# Fitting a Nanobody to the Loops of a CHY-Type Domain

The surface this nanobody covers is made almost entirely of loops. It belongs to a CHY-type domain-containing protein from the Terrabacteria group, and it brings together two stretches of chain, one near each end of the sequence, along with an arginine from a helix.

Target sequence: MSIVPDDRPRVLGPVVDDMTRCVHYQGPTDIIAIRFACCGEYYPCHRCHEETVKHATQQWAAHERDRRAILCGACGHELTIAEYFAATACPRCSALFNERCALHREHYFQLDRS

Starting nanobody: EVQLVESGGGLVQPGGSLTLSCAASGFTFSDNPFAWYRQAPGKKRELVAGIQSSGITNYMDSVKGRFTISRDNAKNSVYLQMNSLRAEDTAVYYCATSLTYYDYGYEYSRSLWGQGTLVTVSS

Predicted complex (target, then binder):
Amino acid sequence: MSIVPDDRPRVLGPVVDDMTRCVHYQGPTDIIAIRFACCGEYYPCHRCHEETVKHATQQWAAHERDRRAILCGACGHELTIAEYFAATACPRCSALFNERCALHREHYFQLDRS
Amino acid sequence: EVQLVESGGGLVQPGGSLTLSCAASGFTFSDNPFAWYRQAPGKKRELVAGIQSSGITNYMDSVKGRFTISRDNAKNSVYLQMNSLRAEDTAVYYCATSLTYYDYGYEYSRSLWGQGTLVTVSS
């Protein structure tokens, strides 16, 4: 018996394939989507969200890093923010994440700055 | 011109070894991650191994311990050492990278793929 899960979260915005690439980021490792704290919906990137919604973007708080907010587009696994910050690849399917994603964390997540 | 060129594919018996090479030109090699993907007839393209600009590597489970990805920044090249080859490894192998570019200050990325090199594992 072949069981294929169909409960993967929907991804909104100008998505271009099933691996959650979008019109802005189309490289082989551009395979994640981010769930936004302000609306609870997944988008491939902050620009997809900004272009789609009319409300202001809100970051996940620094104390919320146990929340699931990252979707691996390769396999549908959801990561917590803490897992994502430590990851170079999906912990379930080993698909490589874009290493430049660390440069964009402040669009989505409150960072501790002292 | 921006390109990736794979080489090193061929026919090999099960248990054999091959080394694939990927030569990059037209962009700054050391700033970019690379990955090898493969596609067997009638199947979707799948990640085999990846290497970040930092040198951190990843492998799909079925090739761990058998395949090794490496990079040589001096030669602008990425390699895939394939050992203990099996019939299931038969596929066209592609080298790929993500290229970052800017348009009016906005960051974008796109893929760059080689043309592929065929690996056939057959007794």

The early stretch, around target His24 to Asp30, mainly meets the binder's CDR3 loop, as does the helical Arg47. The late stretch, around target Ser94 to Arg100, mainly meets CDR2, with CDR3 reaching Arg100. Numbering runs sequentially along each chain and follows no antibody scheme.

All structures and outcomes here are computed rather than measured, so every effect on binding is a prediction. Each round makes two swaps in the incumbent, the best design so far, and only an improvement replaces it.

## CDR3 and CDR2 across the two loop stretches

Round 1 changes binder tyrosine 102 to glutamine and arginine 110 to leucine. As a variant of the incumbent, this design is predicted to be a weaker binder and is set aside. Tyr102 hydrogen-bonds to target Arg100, whereas glutamine finds no lasting partner, and binder Thr100 also loses its bond to that arginine. Position 110 only grazes target Gly27 and Gln26 either way, so the cost probably arises around Arg100.

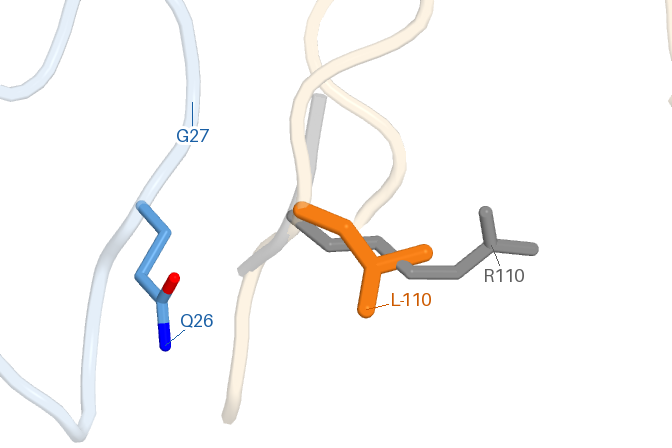
Arginine 110 to leucine beside target Gln26 and Gly27, with the old side chain gray, the new one orange and target residues blue. The close-ups each come from a single predicted structure, whose polar contacts are dashed; the text counts only contacts that most of the models share.

Round 2 changes binder isoleucine 51 to tyrosine and glutamine 52 to asparagine. As a result, predicted affinity decreases sharply, and the incumbent stays. Ile51 lightly brushes target Leu96, while Gln52 rests against Thr88 and Glu99. The variant cannot be placed reliably on the target, leaving no new contacts to show which swap does the harm.

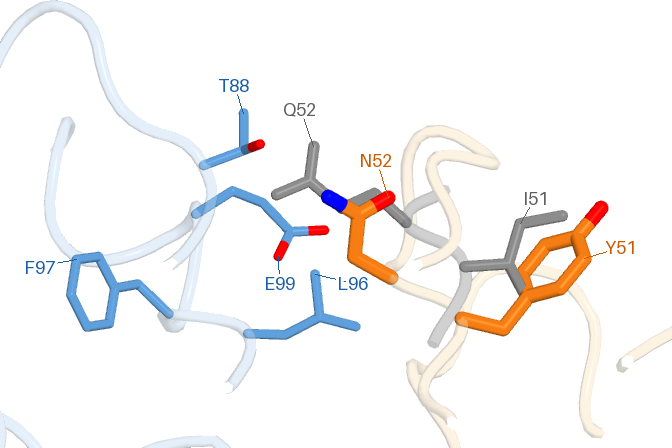
Isoleucine 51 to tyrosine and glutamine 52 to asparagine, with target Thr88, Leu96, Phe97 and Glu99.

When binder glutamine 52 to leucine and tyrosine 106 to aspartate are introduced in round 3, the modeled complex is about as tight as before, and neither is kept. Leucine retains the contact with target Glu99 and trades Thr88 for Leu96. Aspartate replaces ring packing against target Arg47 with a salt bridge. Each site may accept either chemistry, although a gain and a loss could also cancel.

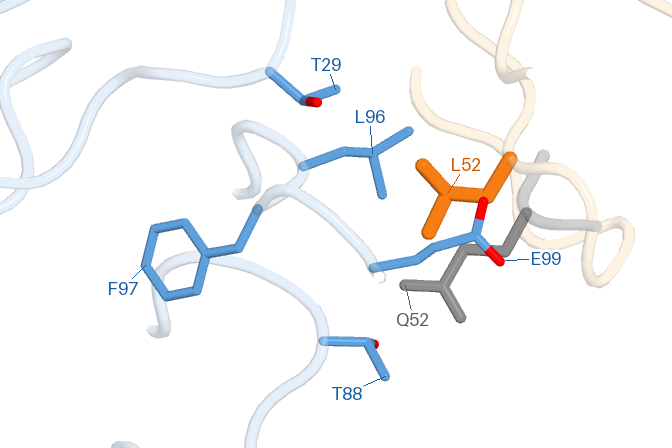
Glutamine 52 to leucine among target Thr29, Thr88, Leu96, Phe97 and Glu99.

## The CDR3 edge along the early loop, and binder position 58

Round 4 changes binder tyrosine 108 to valine and serine 109 to glycine. This variant is predicted to bind far more weakly than the incumbent and is dropped. Tyr108 lies against target His24 and Arg47 and hydrogen-bonds to the latter. Ser109 pairs its backbone with those of target His24 and Gln26 and also bonds to Asp30. No dependable complex emerges, plausibly because the swaps remove both a broad ring and a hydroxyl while loosening the paired backbone.

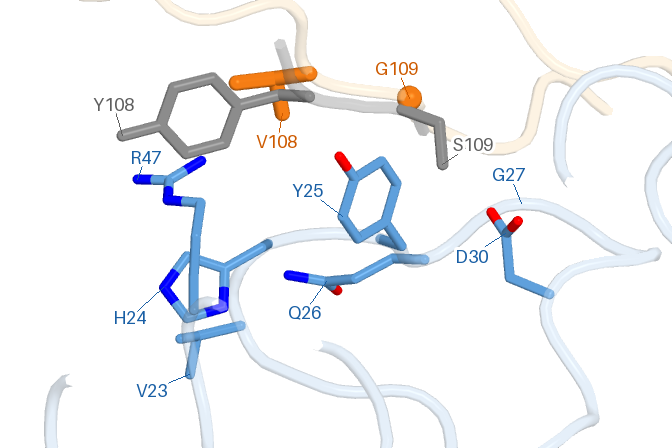
Tyrosine 108 to valine and serine 109 to glycine, overlaid on the earlier pose near target His24, Gln26, Asp30 and Arg47.

As a result of round 5, binder tyrosine 106 to proline and arginine 110 to tyrosine, computed affinity falls steeply, and both swaps are discarded. In the incumbent, Tyr106 leans on target Arg47 and Arg110 has little contact. The variant's placement is uncertain. Since aspartate appears tolerable at 106, proline's backbone restriction is a likelier cause than loss of the ring, though Tyr110 may contribute.

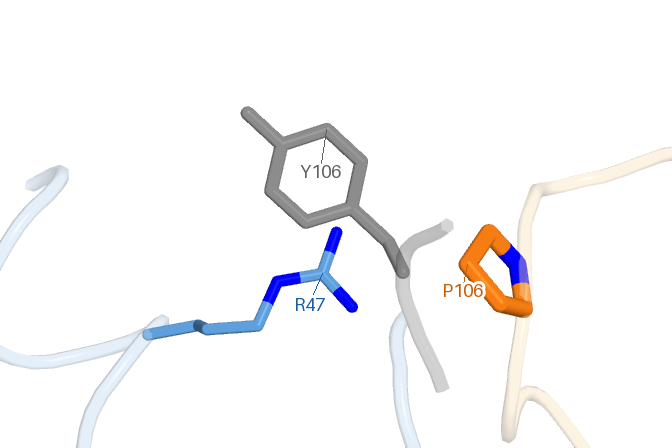
Tyrosine 106 to proline, overlaid on the earlier pose beside target Arg47.

When round 6 introduces binder asparagine 58 to glycine and tyrosine 108 to threonine, the predicted complex is weaker, so the incumbent stands. Glycine gives up the hydrogen bond to the target Ser94 backbone and the packing against Ala89 and Leu96. Threonine still bonds to target Arg47 but lacks the ring that covers it and His24. Contacts shift elsewhere too, and a new salt bridge from binder Lys44 to target Asp18 apparently cannot compensate.

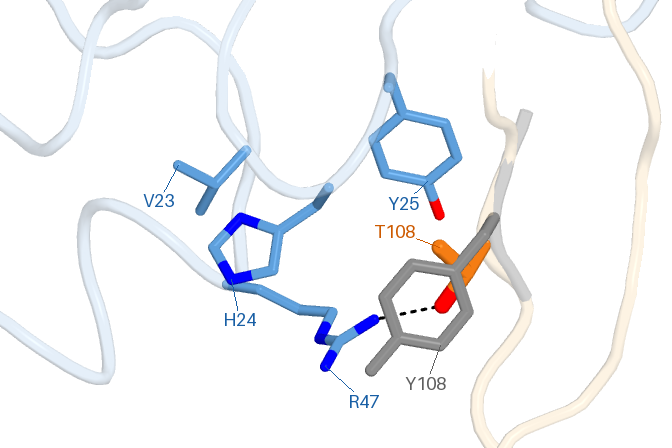
Tyrosine 108 to threonine near target Val23, His24, Tyr25 and Arg47.

Round 7 changes binder asparagine 58 to serine and serine 111 to methionine. The variant is a stronger predicted binder and becomes the incumbent. Ser58 preserves the bond to the target Ser94 backbone and nestles against Ser94 and Leu96. Met111 keeps the contacts with target Gly27 and Pro28, reaches Arg21 and adds a backbone bond to Gln26. Binder Tyr37 and Gln52 gain hydrogen bonds to target Arg21 and Phe97, respectively, while a few other contacts lapse. Methionine's longer reach plausibly helps, but neither swap is tested alone.

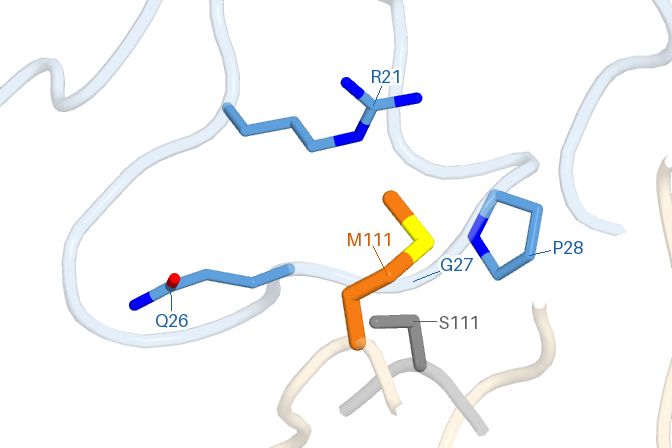
Serine 111 to methionine beside target Arg21, Gln26, Gly27 and Pro28.

## The margins of CDR1 and CDR2

Round 8 changes binder proline 33 to tryptophan and serine 54 to histidine. As a result, expected affinity decreases greatly, and the pair is rejected. Pro33 only skims target Thr29, as Ser54 does Glu99, and the variant yields no trustworthy arrangement. Light contact need not mean spare room: the larger rings may crowd the interface, or losing proline may reshape CDR1.

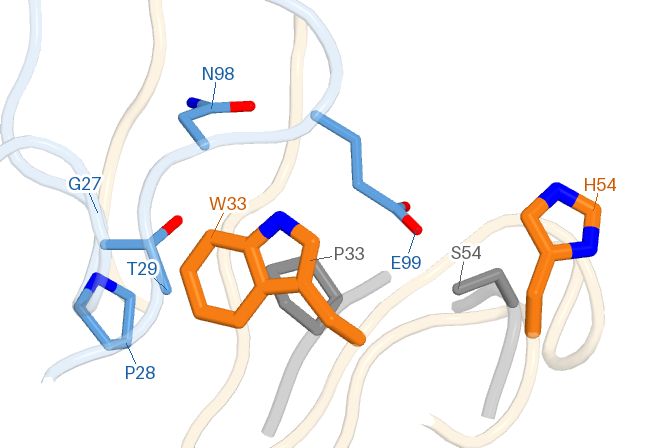
Proline 33 to tryptophan and serine 54 to histidine, with target Pro28, Thr29, Asn98 and Glu99.

When binder isoleucine 51 to leucine and threonine 57 to isoleucine are introduced in round 9, the modeled complex is weaker, and the incumbent remains. Both positions make only glancing contact with target Leu96 before and after, and binder Ile56 even gains packing against target Thr88. The contacts do not explain this loss.

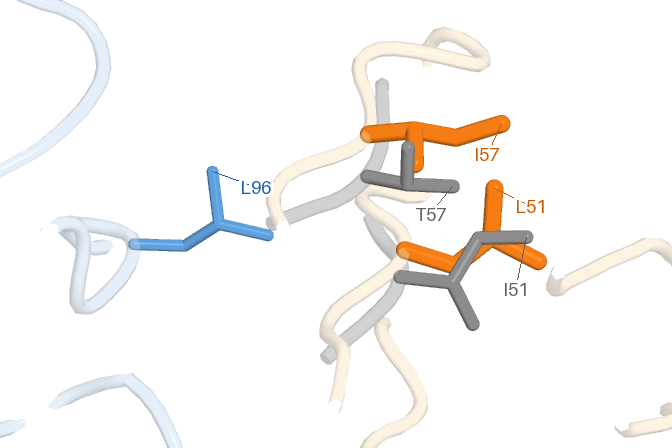
Isoleucine 51 to leucine and threonine 57 to isoleucine beside target Leu96.

## Around target Asp30 and Pro28

Round 10 changes binder serine 109 to arginine and arginine 110 to lysine. As a variant of the incumbent, it is predicted to bind more strongly, and both swaps carry forward. Arg109 keeps the backbone pairing with target His24 and Gln26. It gives up serine's additional bond to Gln26, but lies along Tyr25 and turns the hydrogen bond with Asp30 into a salt bridge. Position 110 stays marginal, so the gain probably comes from a long, positive side chain that suits both ring and acid.

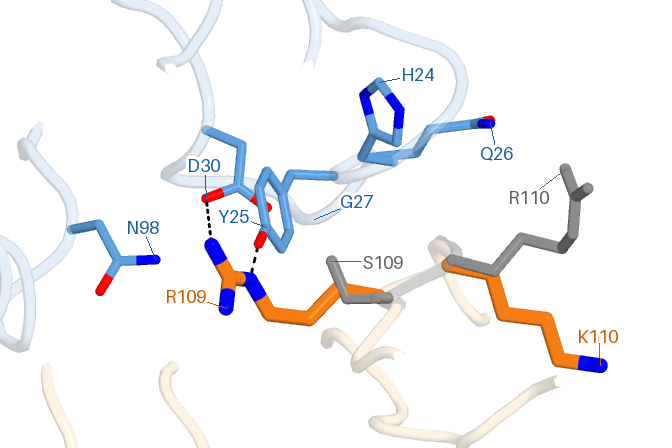
Serine 109 to arginine and arginine 110 to lysine, with target His24, Tyr25, Gln26 and Asp30.

Round 11 changes binder alanine 96 to leucine and tyrosine 104 to aspartate. As a result, predicted affinity increases, giving a new incumbent. Alanine scarcely reaches target Pro28, whereas leucine sits against its nonpolar ring. Binder Pro33 also gains contact with Pro28, and binder Tyr37 with target Met19, although binder Met111 leaves target Arg21. Position 104 has no stable contact in either form. Better hydrophobic packing is the likely explanation, but an indirect effect of aspartate remains possible.

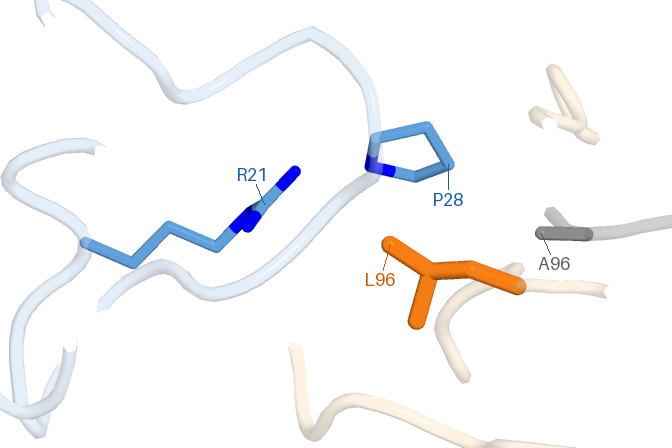
Alanine 96 to leucine near target Arg21 and Pro28.

## The charged patch at target Asp30, Arg47, Glu99 and Arg100

When round 12 introduces binder serine 54 to phenylalanine and arginine 109 to tyrosine, the computed complex is weaker, and neither swap is retained. In this incumbent Ser54 hydrogen-bonds to target Glu99, which a phenylalanine side chain cannot do. Tyr109 preserves the backbone pairing and the contact with target Tyr25 but loses the Asp30 salt bridge. It also removes a positive charge near target Arg100, a relief that seems too small to cover the losses.

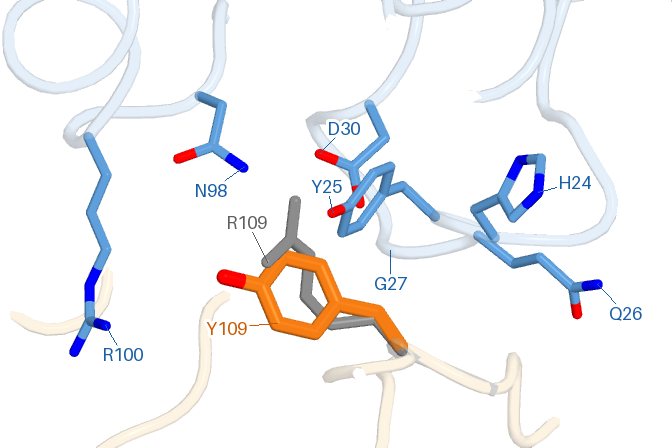
Arginine 109 to tyrosine among target Tyr25, Asp30 and Arg100.

Round 13 pairs binder serine 53 to tyrosine with arginine 109 to tyrosine. This variant is a far weaker predicted binder than the incumbent and is dropped. The salt bridge to target Asp30 disappears again, while Tyr53 presses against target Glu99 and Arg100, where serine only brushes Glu99. Because round 12 shares the swap at 109, the steeper fall suggests that a ring is less welcome at 53 than at 54, despite its added contact.

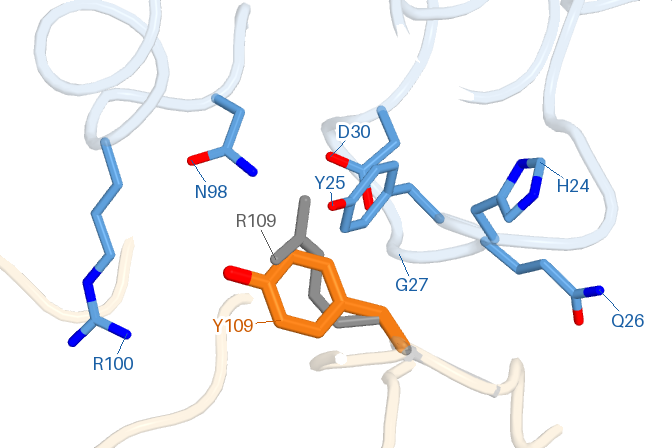
Arginine 109 to tyrosine with target His24, Tyr25, Gln26 and Asp30.

As a result of round 14, binder glutamate 107 to tryptophan and arginine 109 to threonine, modeled affinity decreases, and the incumbent holds. Trp107 keeps the backbone bond to target Arg47 but forfeits the salt bridge to Arg100. Thr109 maintains the backbone pairing and, like the original serine, hydrogen-bonds to target Gln26 and Asp30, but lacks arginine's charge and its contact with Tyr25. The lost charge pairs are the probable cost.

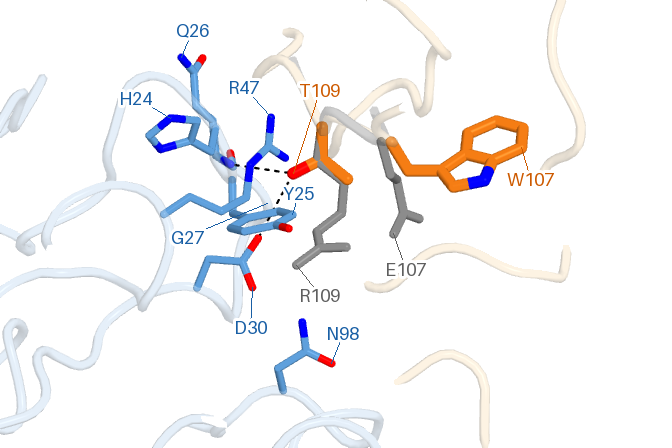
Glutamate 107 to tryptophan and arginine 109 to threonine near target Tyr25, Asp30 and Arg47.

When binder tyrosine 108 to serine and arginine 109 to tyrosine are introduced in round 15, the complex is predicted to be weaker, and the pair is set aside. Ser108, like threonine earlier, bonds to target Arg47 without covering it or His24. Tyr109 again lacks the bridge to target Asp30, so the two swaps' shares in the loss cannot be separated.

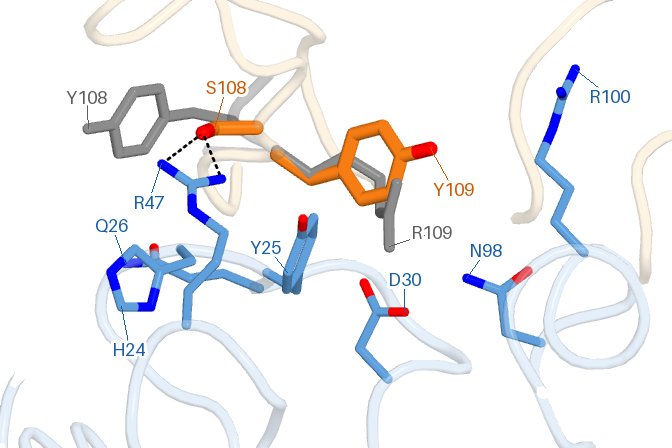
Tyrosine 108 to serine and arginine 109 to tyrosine, with target His24, Tyr25, Asp30 and Arg47.

Round 16 changes binder glutamate 107 to tyrosine and tyrosine 108 to glutamine. As a variant of the incumbent, it is expected to bind much more weakly and is not kept. It has no reliable bound structure to inspect. Removing both the charge that pairs with target Arg100 and the ring that spans His24 and Arg47 plausibly unseats this part of CDR3.

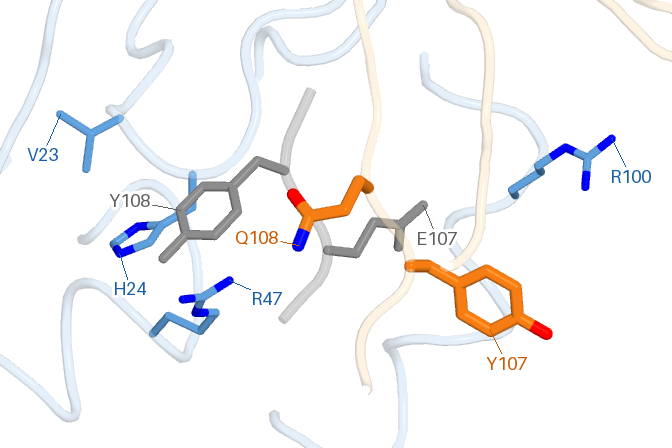
Glutamate 107 to tyrosine and tyrosine 108 to glutamine near target Val23, His24, Arg47 and Arg100.

## The whole interface

The best design overall is the incumbent from round 11. It carries asparagine 58 to serine, alanine 96 to leucine, tyrosine 104 to aspartate, serine 109 to arginine, arginine 110 to lysine and serine 111 to methionine. Its interface is modeled with confidence, and it is predicted to bind far better than the starting nanobody.

Final nanobody: EVQLVESGGGLVQPGGSLTLSCAASGFTFSDNPFAWYRQAPGKKRELVAGIQSSGITSYMDSVKGRFTISRDNAKNSVYLQMNSLRAEDTAVYYCLTSLTYYDDGYEYRKMLWGQGTLVTVSS

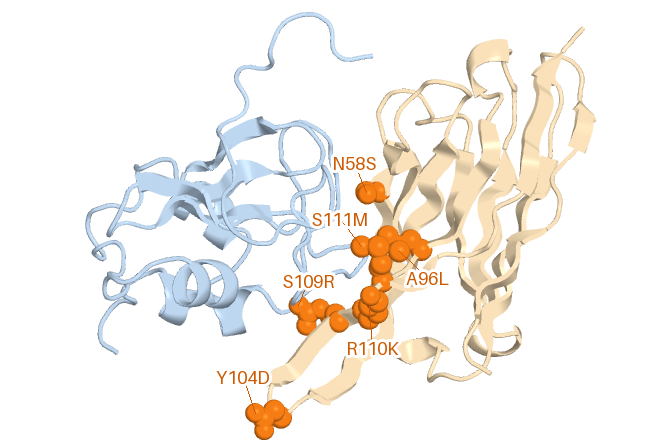
The whole final complex, with the target pale blue, the binder pale orange and side chains that differ from the start as orange spheres.

The predictions favor a binder anchored by CDR3 positions 107 to 109: an acid at 107 for target Arg100, a tyrosine at 108 for His24 and Arg47, and an arginine at 109 for Tyr25 and Asp30, with its backbone paired to the early loop. Nearby, they favor substantial nonpolar side chains, with binder Leu96 against target Pro28 and binder Met111 against target Gln26. In CDR2 they favor small polar residues, with Ser58 bonding to the target Ser94 backbone and Ser54 to target Glu99, while binder Gln52 lies across target Leu96 and Glu99.

The predictions disfavor designs that lose the CDR3 charge pairs or the ring at 108, put proline at 106 or glycine at 58 or 109, or add bulky rings at binder positions 33, 51, 53 and 54. Because every swap is tested with a partner, these preferences are inferences, best supported where several rounds agree.